Designing a minibinder against a DUF4468 domain-containing protein from Bacteroidota

Target sequence: MKKYIQALLFCSLMVFASDCFSQTTTATAEDVPKKKNETKITEVITTDSLSASELLQRAVNWVKKESTIYGKSSGVTTGSKAECTAIFPVKPKELNPEVDYTGKISMHIAIECKDNRFKYTISQIKHISTSGKTSAGSIDNKVPDCGSMIMGDLVWKKLKGEALRGAGKVVEDLKEGMKKDSKDVEKEEW

Starting binder: SIEEKKARIDELIELFKKGKKSDEEYYEMIQLLKNKELAEYAESKLSDEQLEDLISLLAYYAFQQ

The two are predicted to dock like this:
Amino acid sequence: MKKYIQALLFCSLMVFASDCFSQTTTATAEDVPKKKNETKITEVITTDSLSASELLQRAVNWVKKESTIYGKSSGVTTGSKAECTAIFPVKPKELNPEVDYTGKISMHIAIECKDNRFKYTISQIKHISTSGKTSAGSIDNKVPDCGSMIMGDLVWKKLKGEALRGAGKVVEDLKEGMKKDSKDVEKEEW
Amino acid sequence: SIEEKKARIDELIELFKKGKKSDEEYYEMIQLLKNKELAEYAESKLSDEQLEDLISLLAYYAFQQ
């Protein structure tokens, strides 16, 4: 199993996607208060001779398909766009066993289709605790919503890393799903 | 040399286990682990749980760049 090599490759892909949005933010932190940049993982994928309608149907099929390691909720299709929310269960560890961070990482996934290309965007990446008392919120938060006294910096960094690894897995699954002809609706045995 | 880099990986792994690894040392580890042989060496020195924790932290730091 190529555990950490695969995770680093996924992170390299996400770094490329972050470059797309961060290329517009040069030098803003020194002179002008920087607007909060939402983390978005996005890429345009070109395809050979595939219509927008075929790509959209592939996206719809992928959104409906179940995954064994994360849930998908609320698949929506409007025009040339398919959307869903991916949900990963998480249980981050901490030196203080009396604090329970168990919950989920959620992220929004949008797939926009045009002739011979599609664009995915993963956004709204956040941690929501099962208890409701230890939620960190958006991965863009420097300080977790529940506060740094409840969630220490090491736990928060690790949780952000887990979220980014999850996004990487979604990207890989999506790219693979978009390769399946829409008329070959999965006839896999359950 | 490859042996010197393996020795550095040993040091970086010990810092990770102690929770004392700096931001710069995580960035250094990311660069070292781009080499497949060094990545496999580092994997051999860690339990599955330690490896999952390290990979999550490396993902965090990689995304910061």

All structures and outcomes here are model predictions, untested by experiment.

What happens with S56E+Y60F, in the binder's fourth helix? The pair is predicted to diminish binding sharply. Ser56 had hydrogen-bonded to the target's Arg165, and Tyr60 lay against its Lys157 and Lys160. A longer, charged side chain or the missing tyrosine hydroxyl could be responsible, but the variant has no reliable placement to inspect. The starting design stays.

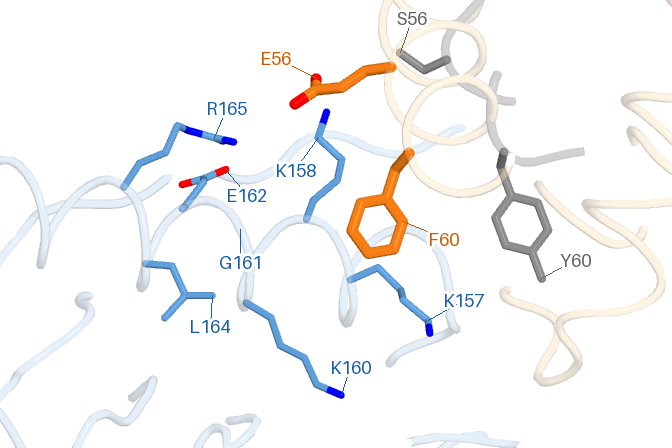
S56E+Y60F near target Lys157, Lys160 and Arg165, with old side chains gray, new ones orange and target residues blue. Dashes in these pictures mark polar contacts in a single prediction; only those that persist from model to model count as bonds in the text.

How does S56N+A62R fare on the same helix? It is expected to enhance affinity. Asn56 preserves the hydrogen bond to the target's Arg165. Where Ala62 made no lasting contact, Arg62 hydrogen-bonds to the backbone of target Leu8 and Leu9 and rests against Leu9 and Met14. This new anchor may explain the gain, though the edits are not tested separately. Both are carried forward.

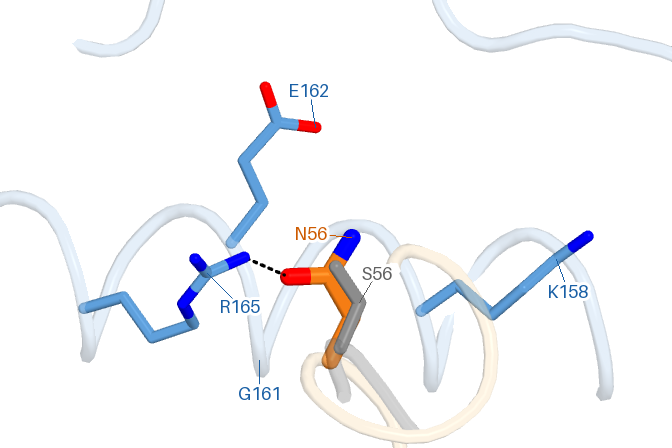
S56N with target Lys158, Gly161, Glu162 and Arg165.

What about D53E+L58V, also in the fourth helix? This variant is inferior by the score to the best design so far. Glu53 retains the aspartate's salt bridge to target Lys158, and Val58 meets target Leu8 and Leu9, where Leu58 only grazed Leu8. The binder's Ile55 loses Leu8, but the contacts offer no clear explanation, and the pair is dropped.

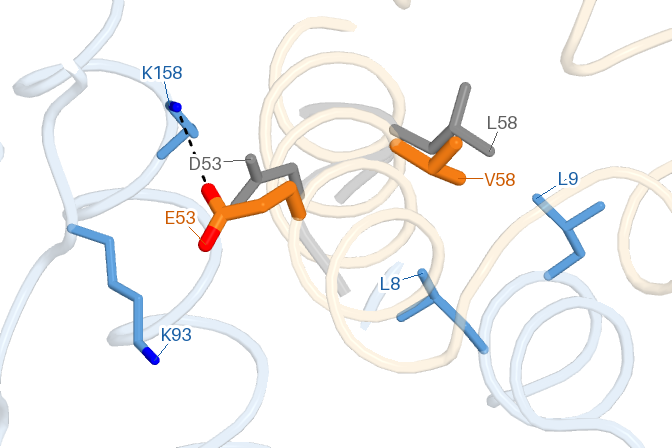
D53E+L58V with target Leu8, Leu9, Lys93 and Lys158.

Does D23E+N56L change the picture? It is expected to reduce affinity and is set aside. In the second helix, Asp23 formed a salt bridge with target Lys157 that the longer glutamate does not hold. Leu56 still touches target Lys158 and Glu162, but its hydrocarbon side chain cannot hydrogen-bond to Arg165. Either lost polar link could matter.

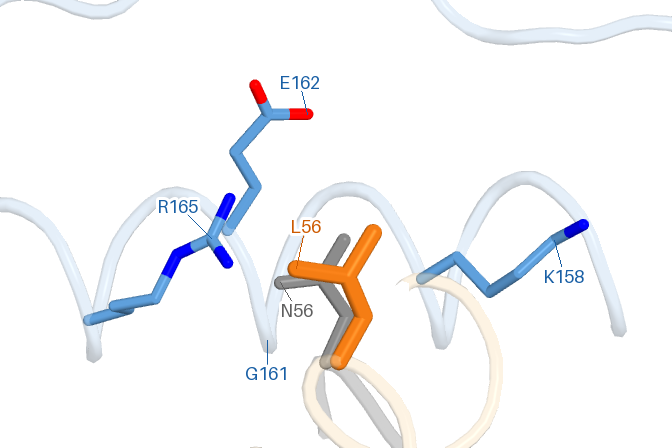
N56L with target Lys158, Gly161, Glu162 and Arg165.

What does R62P do by itself? Predicted binding is greatly diminished, so Arg62 stays. Proline cannot donate the hydrogen bonds that arginine made to the backbone of target Leu8 and Leu9, and it tends to disrupt helices. Both effects may contribute, and no dependable complex emerges.

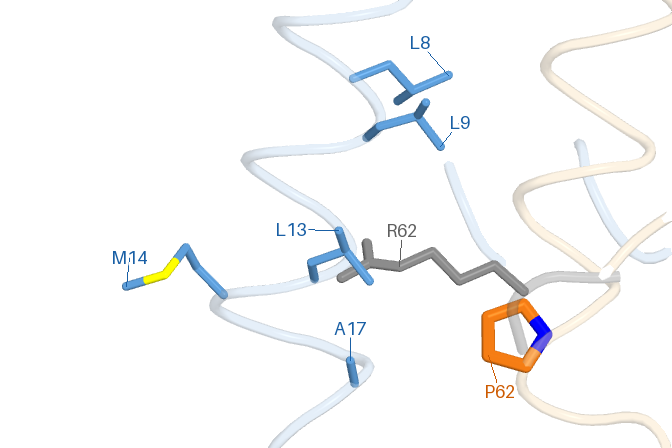
R62P with target Leu8, Leu9 and Met14.

And Y61R, one position earlier? It is far inferior by the score and is discarded. Tyr61 hydrogen-bonded to target Lys157, whereas the variant finds no convincing binding position. Arginine would bring a positive charge toward that lysine and remove an aromatic ring, plausibly a poor exchange on both counts.

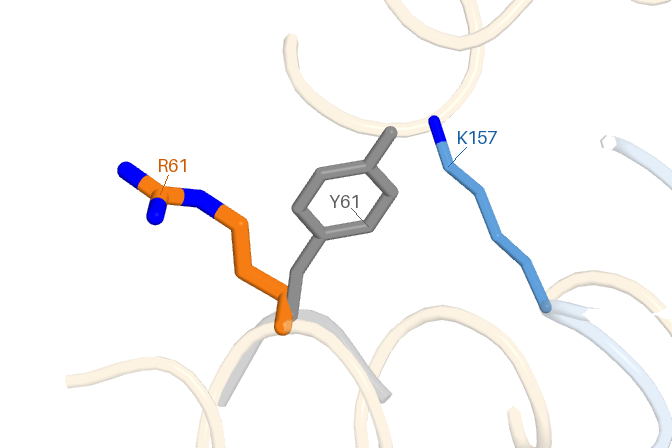
Y61R with target Lys157.

How does E43I+L58Q compare? The pair is predicted to diminish binding and is not kept. Glu43, in the third helix, hydrogen-bonded to the backbone of target Ile5, which an isoleucine side chain cannot do. The binder shifts, Ile43 meets target Ala7 instead, and Gln58 brushes Met14 rather than Leu8. Binder Leu33 also loses target Ile5 and Gln6, suggesting a looser hold on the target's N-terminal helix.

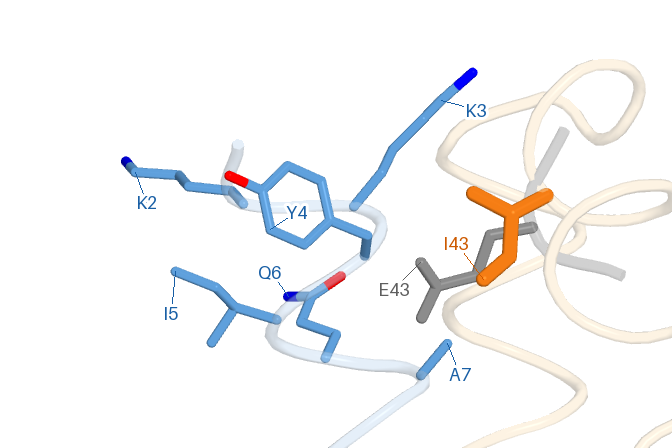
E43I+L58Q, seen at position 43, with target Tyr4, Ile5, Gln6 and Ala7.

What comes of I55L, in the fourth helix? It is superior by the score and joins the best design so far. Leucine touches the same target residues as isoleucine did: Tyr4, Ile5, Leu8 and Arg165. Elsewhere, binder Phe63 gains contact with target Val15. Leucine branches farther from the backbone and favors helices, so it may sit more comfortably in this largely hydrophobic patch.

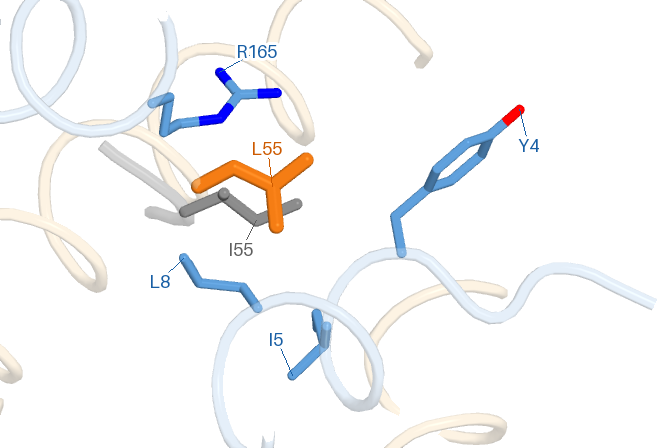
I55L with target Tyr4, Ile5, Leu8 and Arg165.

Where does L33V+Y61N lead? Expected affinity is much reduced, and neither edit is retained. Val33, in the second helix, still meets target Ile5 but lacks Leu33's backbone hydrogen bond to Gln6. The short Asn61 loses both the tyrosine's hydrogen bond and its packing with target Lys157. The binder moves, bringing its Asp23 near the like-charged target Asp153. Two separate footholds seem to weaken together.

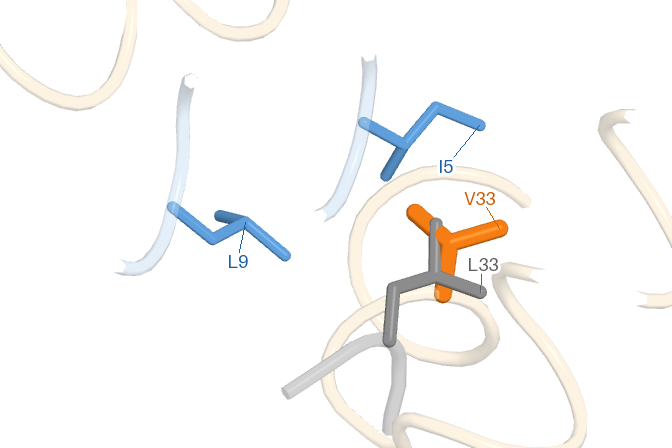
L33V with target Ile5 and Leu9.

What is the effect of E40R, a charge reversal in the third helix? Predicted binding is essentially unchanged. Glu40 rested against target Met1, and arginine only skims it. This contact at the very tip of the target probably contributes little, and Glu40 remains.

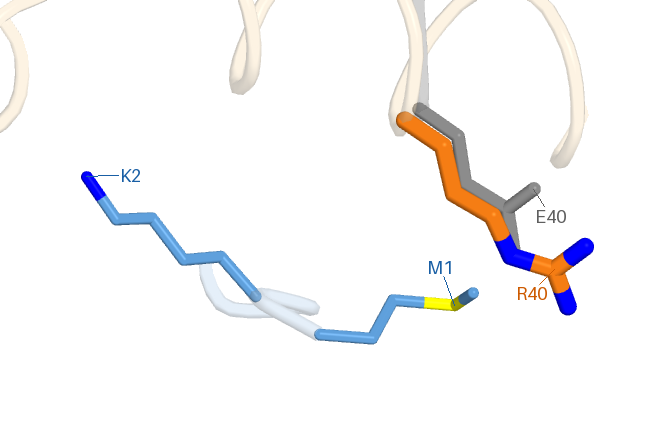
E40R with target Met1 and Lys2.

How about Y60R+F63E, near the binder's C-terminus? The pair is expected to reduce affinity severely and is rejected. Tyr60 lay along target Lys157 and Lys160, while Phe63 nestled against Leu13, Val15 and Leu164. The variant cannot be placed with confidence, but a positive charge beside lysines and a carboxylate among hydrophobic residues both look unfavorable.

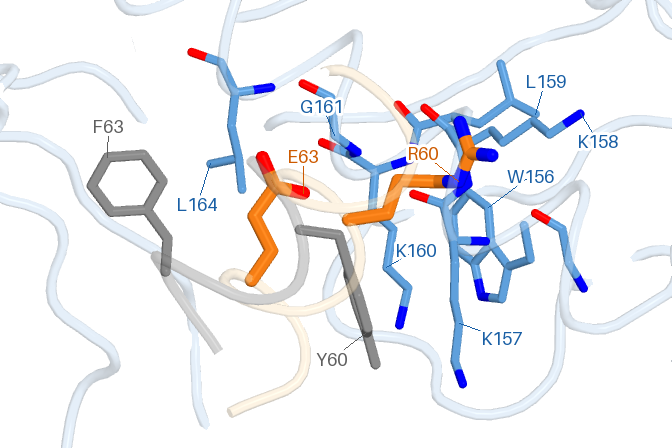
Y60R+F63E laid onto the earlier design's pose, with target Lys157, Lys160 and Leu164.

What follows from N56T+R62W? By the score it is far inferior, so the best design so far stands. Thr56 keeps the asparagine's contacts, including the hydrogen bond to target Arg165. Trp62 settles against target Phe10, Met14 and Ala17, giving up arginine's hydrogen bonds to the backbone of Leu8, Leu9 and Cys11. The binder shifts and its second helix loses contacts. Position 62 is the likelier cause, though this pair cannot establish that.

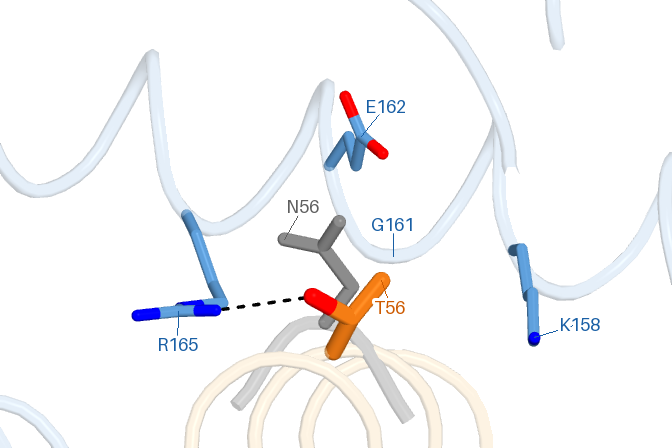
N56T with target Lys158, Gly161, Glu162 and Arg165.

How does the fourth helix respond to E52A? This edit is predicted to diminish binding greatly and is not adopted. Glu52 formed a salt bridge with target Arg165, which the small, neutral alanine hardly reaches. A few packing contacts elsewhere disappear too. With only one residue changed, this is good evidence that the charge pair matters in the model.

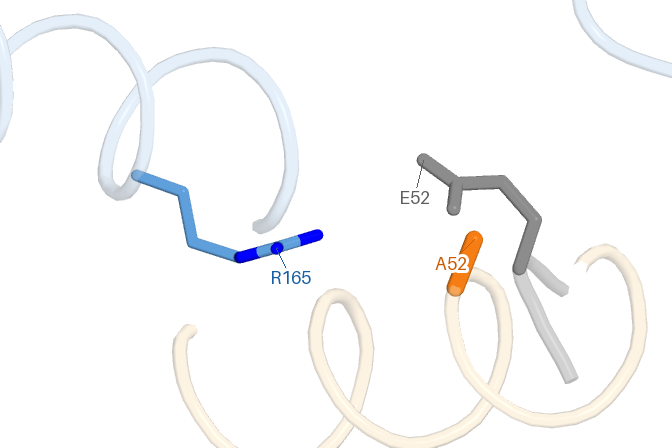
E52A with target Arg165.

What if the third helix takes E40D? The score is about level, and Glu40 stays. The shorter aspartate has no steady contact with the target, not even Met1. Together with E40R, this suggests that neither charge nor reach matters much here.

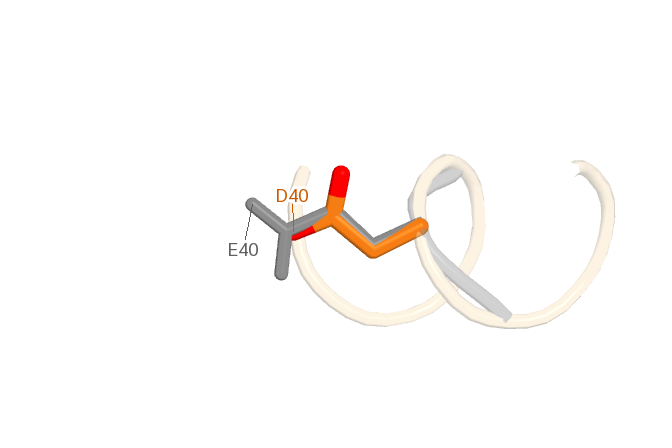
E40D, with the old binder laid onto the new pose and no target residue near enough to draw.

What does L51F bring to the fourth helix? It is expected to reduce affinity, so leucine is retained. Leu51 fitted against target Tyr4 and Ile5, while phenylalanine finds no stable partner. The binder shifts, and its Asp23 loses the salt bridge to target Lys157. The rigid ring may be too bulky for this spot despite being hydrophobic.

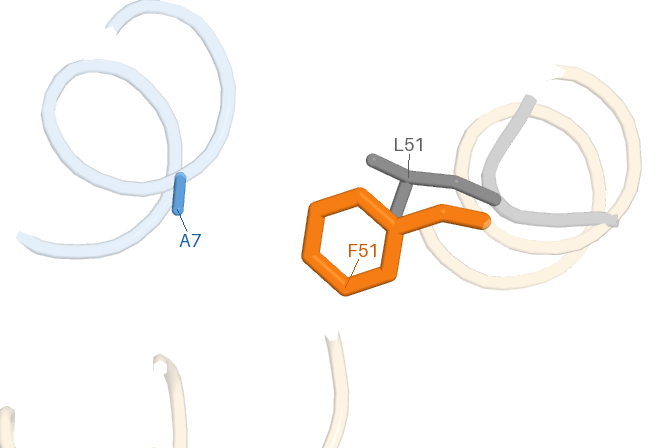
L51F, with the old binder laid onto the new pose, near target Ala7.

How does E43T+D53W turn out? A large drop in binding is predicted, and the pair is left behind. Glu43 hydrogen-bonded to the backbone of target Lys3, Tyr4 and Ile5, and Asp53 formed a salt bridge with Lys158. Threonine is probably too short to replace the first, and tryptophan lacks the charge for the second. With no trustworthy arrangement of the complex, their shares remain unclear.

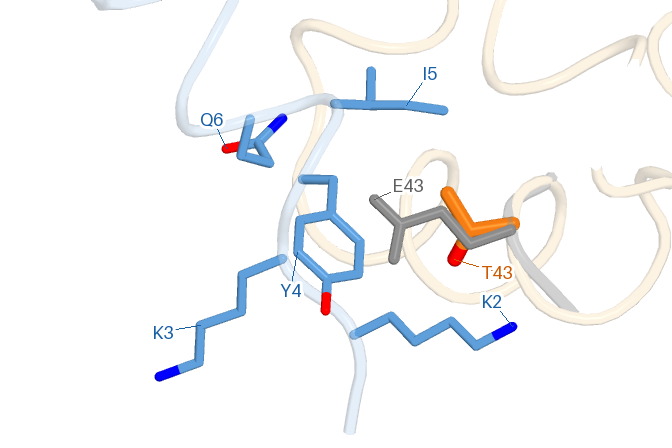
E43T, with the variant laid onto the earlier design's pose, near target Lys3, Tyr4 and Ile5.

What happens when the second helix carries L33K+K34R? The variant is inferior by the score and is not carried forward. Leu33 and Lys34 touched target Ile5 and Phe10, respectively, and both made backbone hydrogen bonds to Gln6. Neither replacement holds a contact, and the binder shifts. A charged lysine may be a poor partner for Ile5, although the arginine could also contribute.

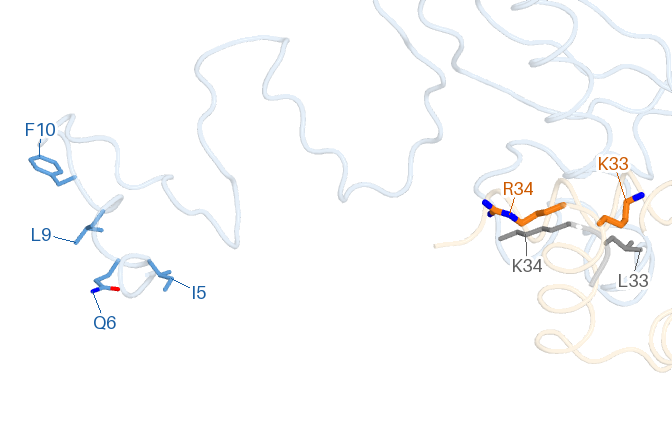
L33K+K34R with target Ile5, Gln6, Leu9 and Phe10.

The best design overall carries S56N+A62R+I55L. It is far superior to the start by the score, and its interface is predicted with confidence.

Final binder: SIEEKKARIDELIELFKKGKKSDEEYYEMIQLLKNKELAEYAESKLSDEQLEDLLNLLAYYRFQQ

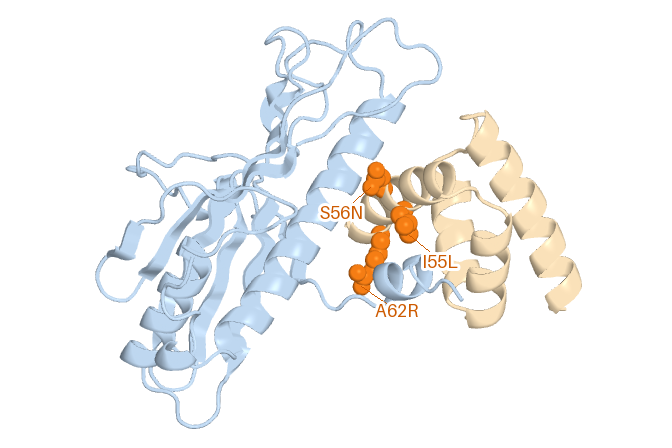
The final complex, with the target pale blue, the binder pale orange and side chains that differ from the start as orange spheres.

Along the target's N-terminal stretch, the predictions favor hydrophobic packing combined with hydrogen bonds to the backbone. Binder Leu33, Leu51 and Leu55 gather around target Ile5, and Phe63 covers Leu13, Val15 and Leu164. The long, polar side chains of binder Glu43 and Arg62 reach the backbone.

Along the target's lysine-rich helix, the predictions favor acidic and hydrogen-bonding partners: binder Glu52 and Asn56 for Arg165, Asp53 for Lys158, and Asp23 and Tyr61 for Lys157, with Tyr60 packing alongside. Position 40 tolerates either charge. Single edits argue against alanine at 52, phenylalanine at 51, arginine at 61 and proline at 62. Paired edits suggest, less firmly, keeping charges out of the hydrophobic contacts at 33 and 63 and preserving the hydrogen bonds at 43, 56 and 62.